Side-chain swaps in a nanobody against a bacterial nucleotidyltransferase domain protein

The target was a bacterial polymerase beta nucleotidyltransferase domain-containing protein. The site combined a helix near the start of the chain with a loop at its end. All structures and binding effects described here were predicted by a model, and none is an experimental result. Numbering is sequential along each chain shown and follows no antibody scheme.

Target sequence: MVKRKDLDQVYLSIDRFVNHLKMKGITLDKVILFGSWARGIPKDKSDIDLCLVSKKFGNDEVKELQFLLYQARAIDERIEPIPLSLSDYNNNATPMVLEIKKYGKVLPL

Starting nanobody: QLQLVESGGGLVQAGGSMRLSCAASRNIFGYLMGWHRQAPGKQRELVAKIWFGGTDYADSVKGRFTISRDNTKNTVYLQMNSLKVEDTAVYYCAAWYPFDDEYYWGQGTQVTVSS

A model of the two together, with the target as the first chain:
Amino acid sequence: MVKRKDLDQVYLSIDRFVNHLKMKGITLDKVILFGSWARGIPKDKSDIDLCLVSKKFGNDEVKELQFLLYQARAIDERIEPIPLSLSDYNNNATPMVLEIKKYGKVLPL
Amino acid sequence: QLQLVESGGGLVQAGGSMRLSCAASRNIFGYLMGWHRQAPGKQRELVAKIWFGGTDYADSVKGRFTISRDNTKNTVYLQMNSLKVEDTAVYYCAAWYPFDDEYYWGQGTQVTVSS
């Protein structure tokens, strides 16, 4: 059972991370929490699985992931960011995108 | 049930300033708070939002409007500077919390900007 205090701390970290990215000039179209926190079944020290959808992603996925991981470490090392282009989010049917759409919680930016 | 009451609206001349307030009936810590507006004949649009400290603004109001919150007073503010006639609308306070899956809306306050 997930306590409200623990969820508030997760969302605080997400808000700080997203604001940090915006201050770096990154425009986000969607921010989607998925994984165990979104399903309400986190375990001790569960990662905060976060999909970041942007029109600016999709050019070099490895470089984009490395950048997001570096930025996340400054905020909360539990954050596991996944970059996703808006096109792939809308049009791609990979298992990962389908899981994010089915179980993910779209957060208000 | 969270209730939101807006205040501070009224008539103001173009170029002027106005501050809207939104009083919540209970603790708003953890709620995403926002201001939306609806001009006659238009769809309601997001103006500004604030979660814990991160903010976002519609392009049409960036640099002119500032959202802030005071969790000790359960109140959210919208400071509107350099007002334009096109800012004329009913302004609504909104709140959202992830596990409630509900948006809460105030009744709105009219802002009228005269030239």

In the starting design, the binder's CDR2 lay against the helix. Trp51 packed against target Tyr11, Asp15 and the loop's Leu107, and Phe52 against Tyr11, Leu12 and Asp15. The backbone of binder residues 52 to 54 hydrogen-bonded to Asp15, while Lys49 bonded to the backbone of target Leu109. In CDR1, Phe29 touched target Asp8 and Leu32 touched Pro108. From CDR3, Trp96 also met target Pro108, Tyr97 hydrogen-bonded to Arg4 and Asp8, Pro98 rested on Tyr11, and Phe99 on Leu7. Each variant was built on and compared with the reference, the best design up to that point.

Y97N + P98I, both in CDR3, was predicted to be very harmful. Binder Tyr97 had bridged target Arg4 and Asp8, and Pro98 had sat against Tyr11. The variant could not be placed reliably, so its contacts are unknown. Asparagine may be too short for that bridge, and losing proline may loosen the loop, but the effects were not separated.

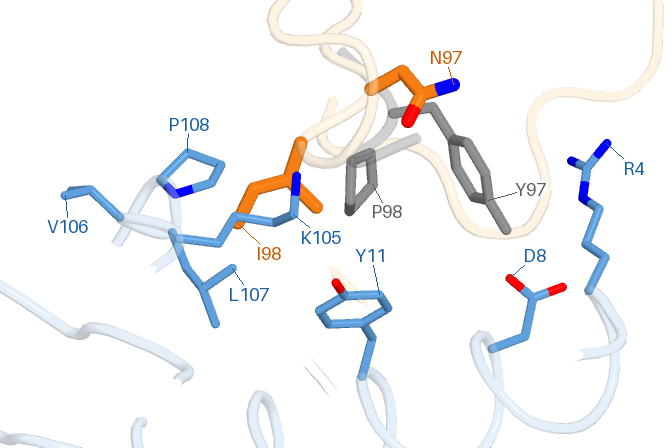
Y97N + P98I laid onto the reference pose near target Arg4, Asp8 and Tyr11, with old side chains gray, new ones orange and target residues blue. Only one of the repeated predictions is pictured each time, with dashes for its possible hydrogen bonds; the text goes by what most predictions agree on, which may be fewer bonds.

F52I + P98I underperformed the reference in silico. Both original binder residues had touched target Tyr11, and Phe52 had also covered Leu12 and Asp15. No dependable pose emerged. Isoleucine is hydrophobic too, which suggests that shape mattered at one or both positions.

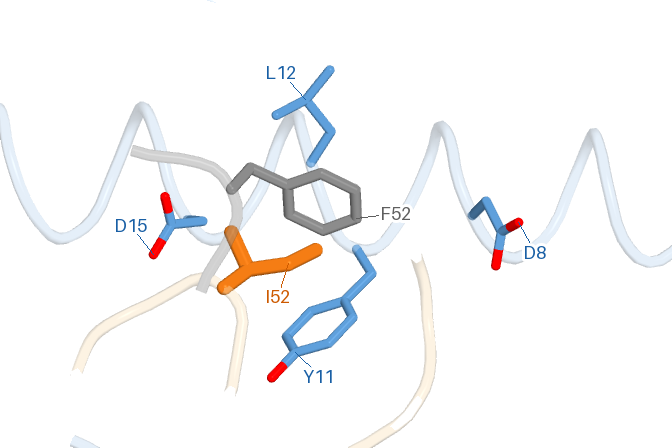
The F52I swap beside target Tyr11, Leu12 and Asp15.

With F52I + P98F, predicted affinity was lower. An aromatic ring at binder position 98 might in principle stack on target Tyr11, but the binding geometry was too uncertain to show this. The cost could have come from losing the Phe52 ring, the rigid proline or both.

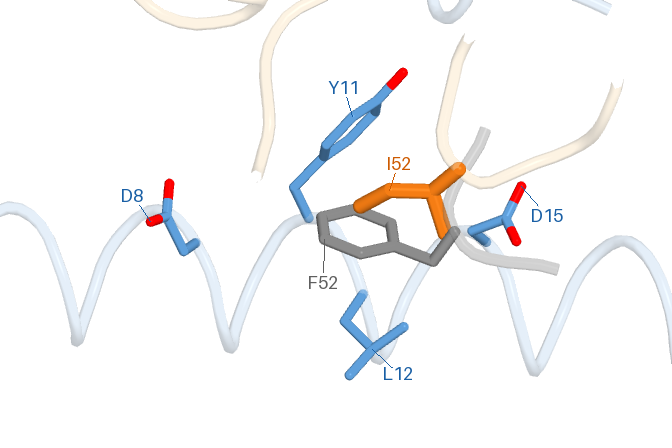
F52I, from the F52I + P98F variant, near target Asp8, Tyr11, Leu12 and Asp15.

F52R alone gave much lower predicted affinity. Arginine could conceivably pair with target Asp15, yet the model found no convincing arrangement. The binder's phenylalanine had lain over target Tyr11 and Leu12, a largely nonpolar patch that probably suits a flat ring better than a flexible, charged chain.

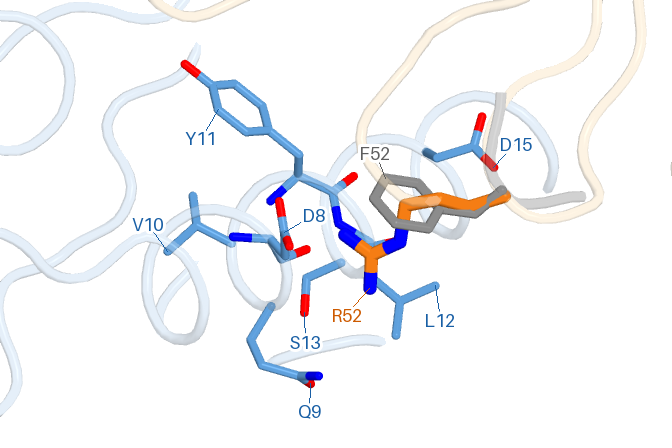
F52R laid onto the reference pose, with target Asp8, Tyr11, Leu12 and Asp15.

F29I + Y97R underperformed badly in silico. Both swaps altered partners of target Asp8, which had packed against binder Phe29 and hydrogen-bonded to Tyr97. The new contacts could not be established. An arginine at 97 might be repelled by target Arg4, although the CDR1 swap may also have contributed.

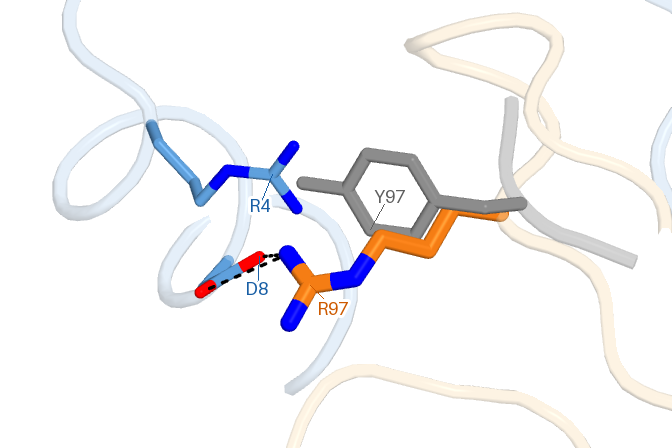
The Y97R swap next to target Arg4 and Asp8.

G53V + G54R, in CDR2, was predicted to be helpful and became the reference. The glycines had offered only backbone hydrogen bonds to target Asp15, and both replacements kept them. Binder Val53 added packing against Asp15, Arg16 and Asn19 on the helix. Binder Arg54 formed a salt bridge with Asp15, lay against Val18, Asn19 and Leu109, and hydrogen-bonded to the backbone of Pro108 and Leu109. Broader coverage of the site plausibly explains the gain, though neither swap was tested alone.

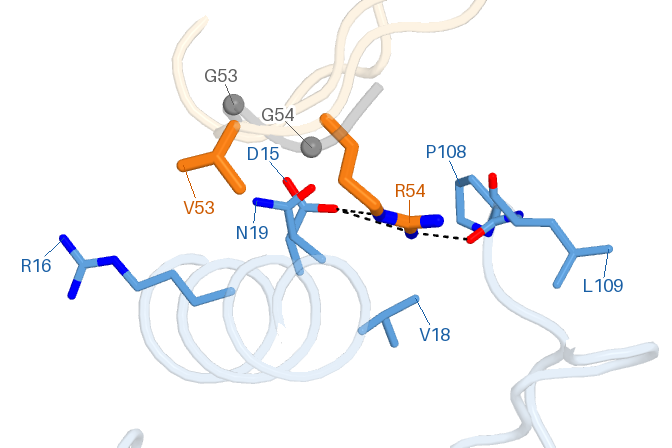
G53V + G54R among target Asp15, Arg16, Val18, Asn19, Pro108 and Leu109.

Predicted affinity fell sharply with W51L. In the reference, binder Trp51 spanned both parts of the site, touching Tyr11 and Asp15 on the helix and Leu107 and Pro108 on the loop. The leucine variant had no trustworthy pose. A smaller, nonaromatic side chain probably could not fill the space between those surfaces.

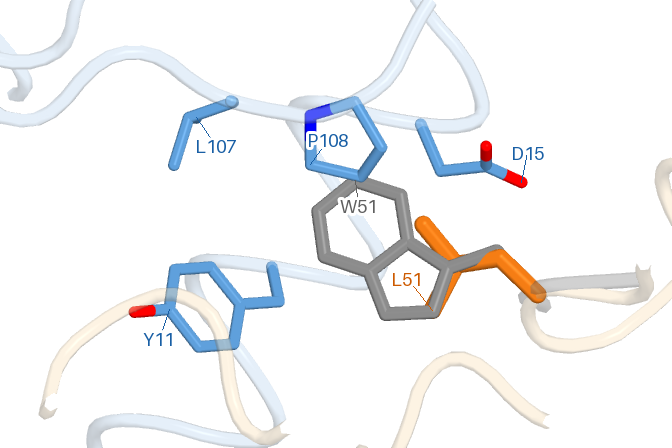
The W51L swap with target Tyr11, Asp15, Leu107 and Pro108.

L32P + F99D was predicted to be strongly harmful. Binder Pro32 still touched target Pro108, as leucine had. Phe99, which in this reference packed against target Tyr11 and Lys105, gave way to an aspartate that hydrogen-bonded to the former and made a salt bridge with the latter. Binder Phe52 also gained contact with Asp8. These contacts do not explain the loss, though proline restricts the backbone and removes an amide hydrogen, which can disturb a fold.

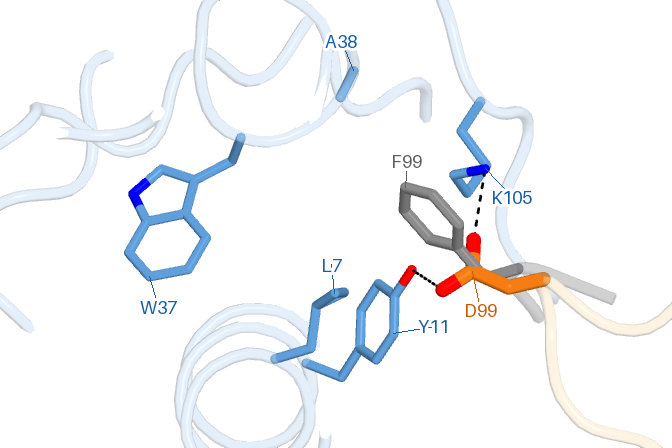
F99D, from the L32P + F99D variant, near target Leu7, Tyr11 and Lys105.

R54K + Y97R fell far below the reference in silico, and its placement was unresolved. Lysine keeps the charge of binder Arg54 but lacks the branched end that lets arginine bond in several directions. Y97R again removed the tyrosine that bonded to target Asp8 and packed against Arg4. Its presence in another large loss cast suspicion on it without isolating it.

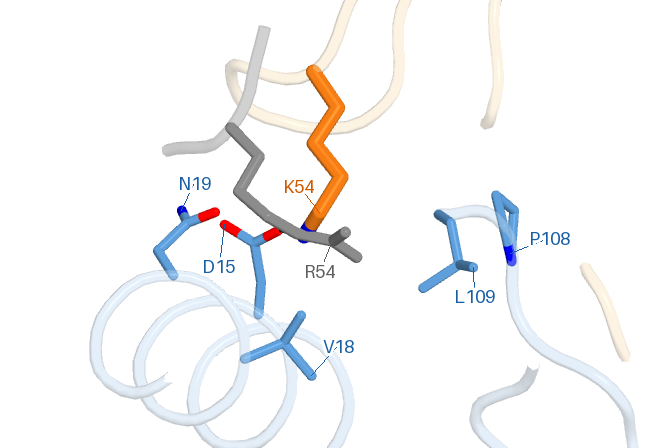
The R54K swap beside target Asp15, Asn19, Pro108 and Leu109.

For F29R + G30S, in CDR1, predicted affinity was far lower. Binder Phe29 had rested against target Asp8, which Gly30 only grazed. No reliable complex supported a salt bridge from the new arginine. Lost ring packing or lost glycine flexibility could each have been responsible.

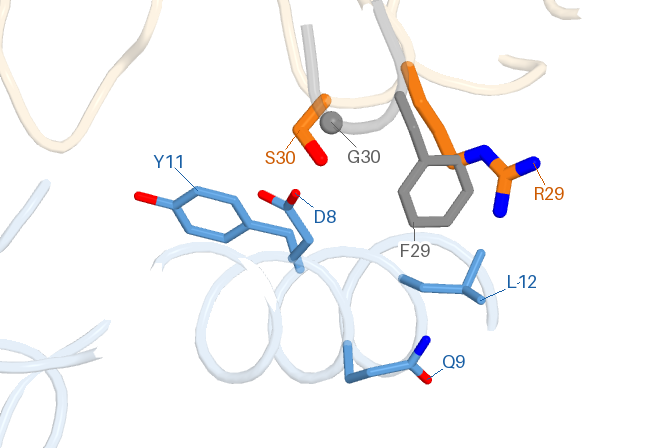
F29R + G30S near target Asp8, Gln9, Tyr11 and Leu12.

V53T + Y97V underperformed by a wide margin in silico. Threonine resembles valine in shape but brings a hydroxyl to where binder Val53 met target Asp15, Arg16 and Asn19. Valine at 97 has neither tyrosine's reach nor a side-chain group to bond with target Asp8. That is the more drastic chemical change, but with paired swaps and no settled pose, the cause stayed open.

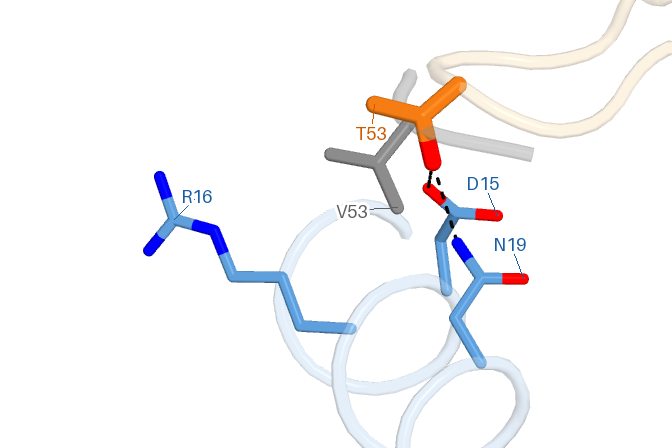
The V53T swap with target Asp15, Arg16 and Asn19.

W51F + F99W was predicted to be harmless but no better, so the reference stood. Binder Phe51 retained target Asp15 and Pro108 while losing Tyr11 and Leu107. Trp99 kept the contacts with target Tyr11 and Lys105 and extended to Leu7, Ala38 and Gly40, and binder Phe52 picked up Asp8. Set beside W51L, this suggests that an aromatic ring matters at 51, although the larger residue at 99 may have offset a loss there.

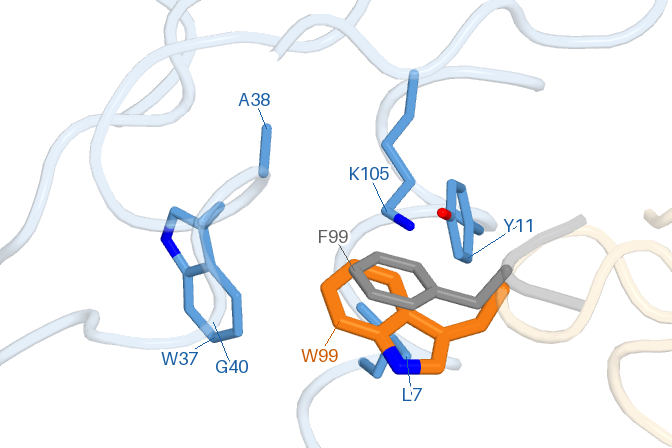
The F99W swap among target Leu7, Tyr11, Ala38, Gly40 and Lys105.

F99D alone outperformed the reference in silico and was carried forward. Where phenylalanine had simply packed, binder Asp99 hydrogen-bonded to target Tyr11 and formed a salt bridge with Lys105. Neighboring Pro98 gained contact with target Leu107. The benefit may have come from the polar bonds, or from removing a bulky ring and letting CDR3 settle. The result also pointed to L32P as the damaging swap in L32P + F99D, which had been built on the same reference.

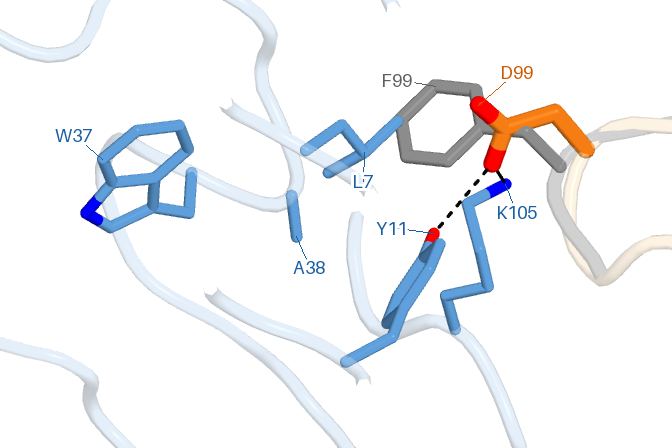
The single F99D swap beside target Leu7, Tyr11 and Lys105.

Y97I + D99M lowered predicted affinity greatly. Binder Ile97 still touched target Arg4 but lost tyrosine's hydrogen bonds to Arg4 and Asp8 and its packing against Tyr11. Met99 exchanged aspartate's polar bonds for packing against target Tyr11 and Leu107. The changes spread through the binder, as Trp51 lost Leu107, Trp96 lost Pro108, and Pro98 left Tyr11 and gained Pro108. The new nonpolar contacts apparently could not make up for the missing bonds and shifted packing.

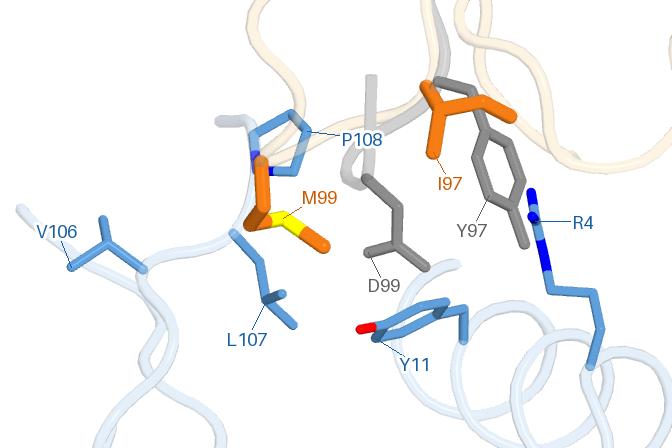
Y97I + D99M, with the old binder laid onto the new pose, near target Arg4, Tyr11, Leu107 and Pro108.

With R54G + D99G, predicted affinity was higher, and the variant became the reference. Binder Gly54 kept only the backbone hydrogen bond to target Asp15, Gly99 had no consistent target contact, and Val53 stopped packing against Asp15. The salt bridges to Asp15 and Lys105 were gone, so the contacts do not account for the gain. Glycine may have eased backbone strain or avoided the cost of stripping water from charged groups. Either swap could have driven the result, but neither salt bridge appeared essential.

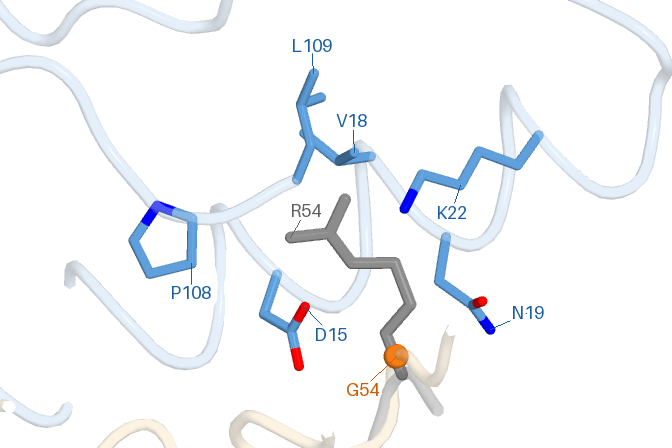
The R54G swap with target Asp15, Val18, Asn19, Pro108 and Leu109.

G30L + P98L was predicted to be highly harmful. Binder Gly30 had only brushed target Asp8, whereas Pro98 was nestled against Tyr11, Leu107 and Pro108. The variant's position on the target remained uncertain. Leucine could have crowded either location or changed a loop shape that depended on glycine or proline.

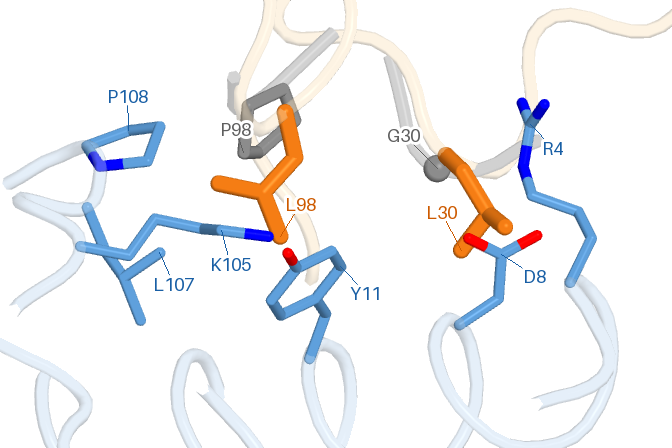
G30L + P98L laid onto the reference pose, with target Asp8, Tyr11, Leu107 and Pro108.

The best design overall was the one produced by R54G + D99G. Because position 54 had returned to glycine, it differed from the start only by G53V + F99G. It far outperformed the start in silico, and its interface was predicted with confidence.

Final nanobody: QLQLVESGGGLVQAGGSMRLSCAASRNIFGYLMGWHRQAPGKQRELVAKIWFVGTDYADSVKGRFTISRDNTKNTVYLQMNSLKVEDTAVYYCAAWYPGDDEYYWGQGTQVTVSS

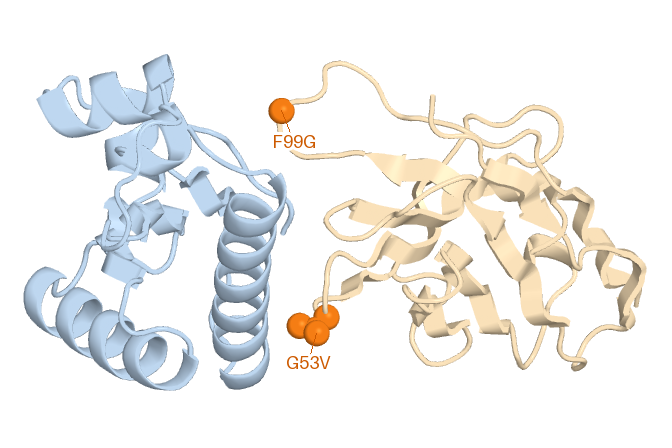
The whole final complex, with the target pale blue, the binder pale orange and the changed positions, G53V + F99G, as orange spheres.

For this target, the predictions favored a binder that joins the helix around Tyr11 and Asp15 to the loop at Leu107 and Pro108. In the binder's CDR2, that meant an aromatic residue at 51 between helix and loop, phenylalanine at 52 over target Tyr11 and Leu12, and backbone hydrogen bonds from 52 to 54 onto Asp15. Valine at 53 added packing against target Arg16, and position 54 needed no side chain.

In CDR3, the favored designs kept Tyr97 bonded to the target's Arg4 and Asp8 patch and Pro98 against Tyr11. Every variant that replaced either had lower predicted affinity, though each carried a second swap. Binder position 99 did best with a small residue, aspartate or glycine, while tryptophan was tolerated alongside W51F. Around this core, binder Phe29 covered target Asp8, and Leu32 and Trp96 met Pro108.

The predictions argued most directly against leucine at binder position 51, arginine at 52 and proline at 32. More broadly, they gave no support to trading the rings at 29, 52 or 97 for branched aliphatic side chains, or for arginine merely because a target aspartate lay nearby.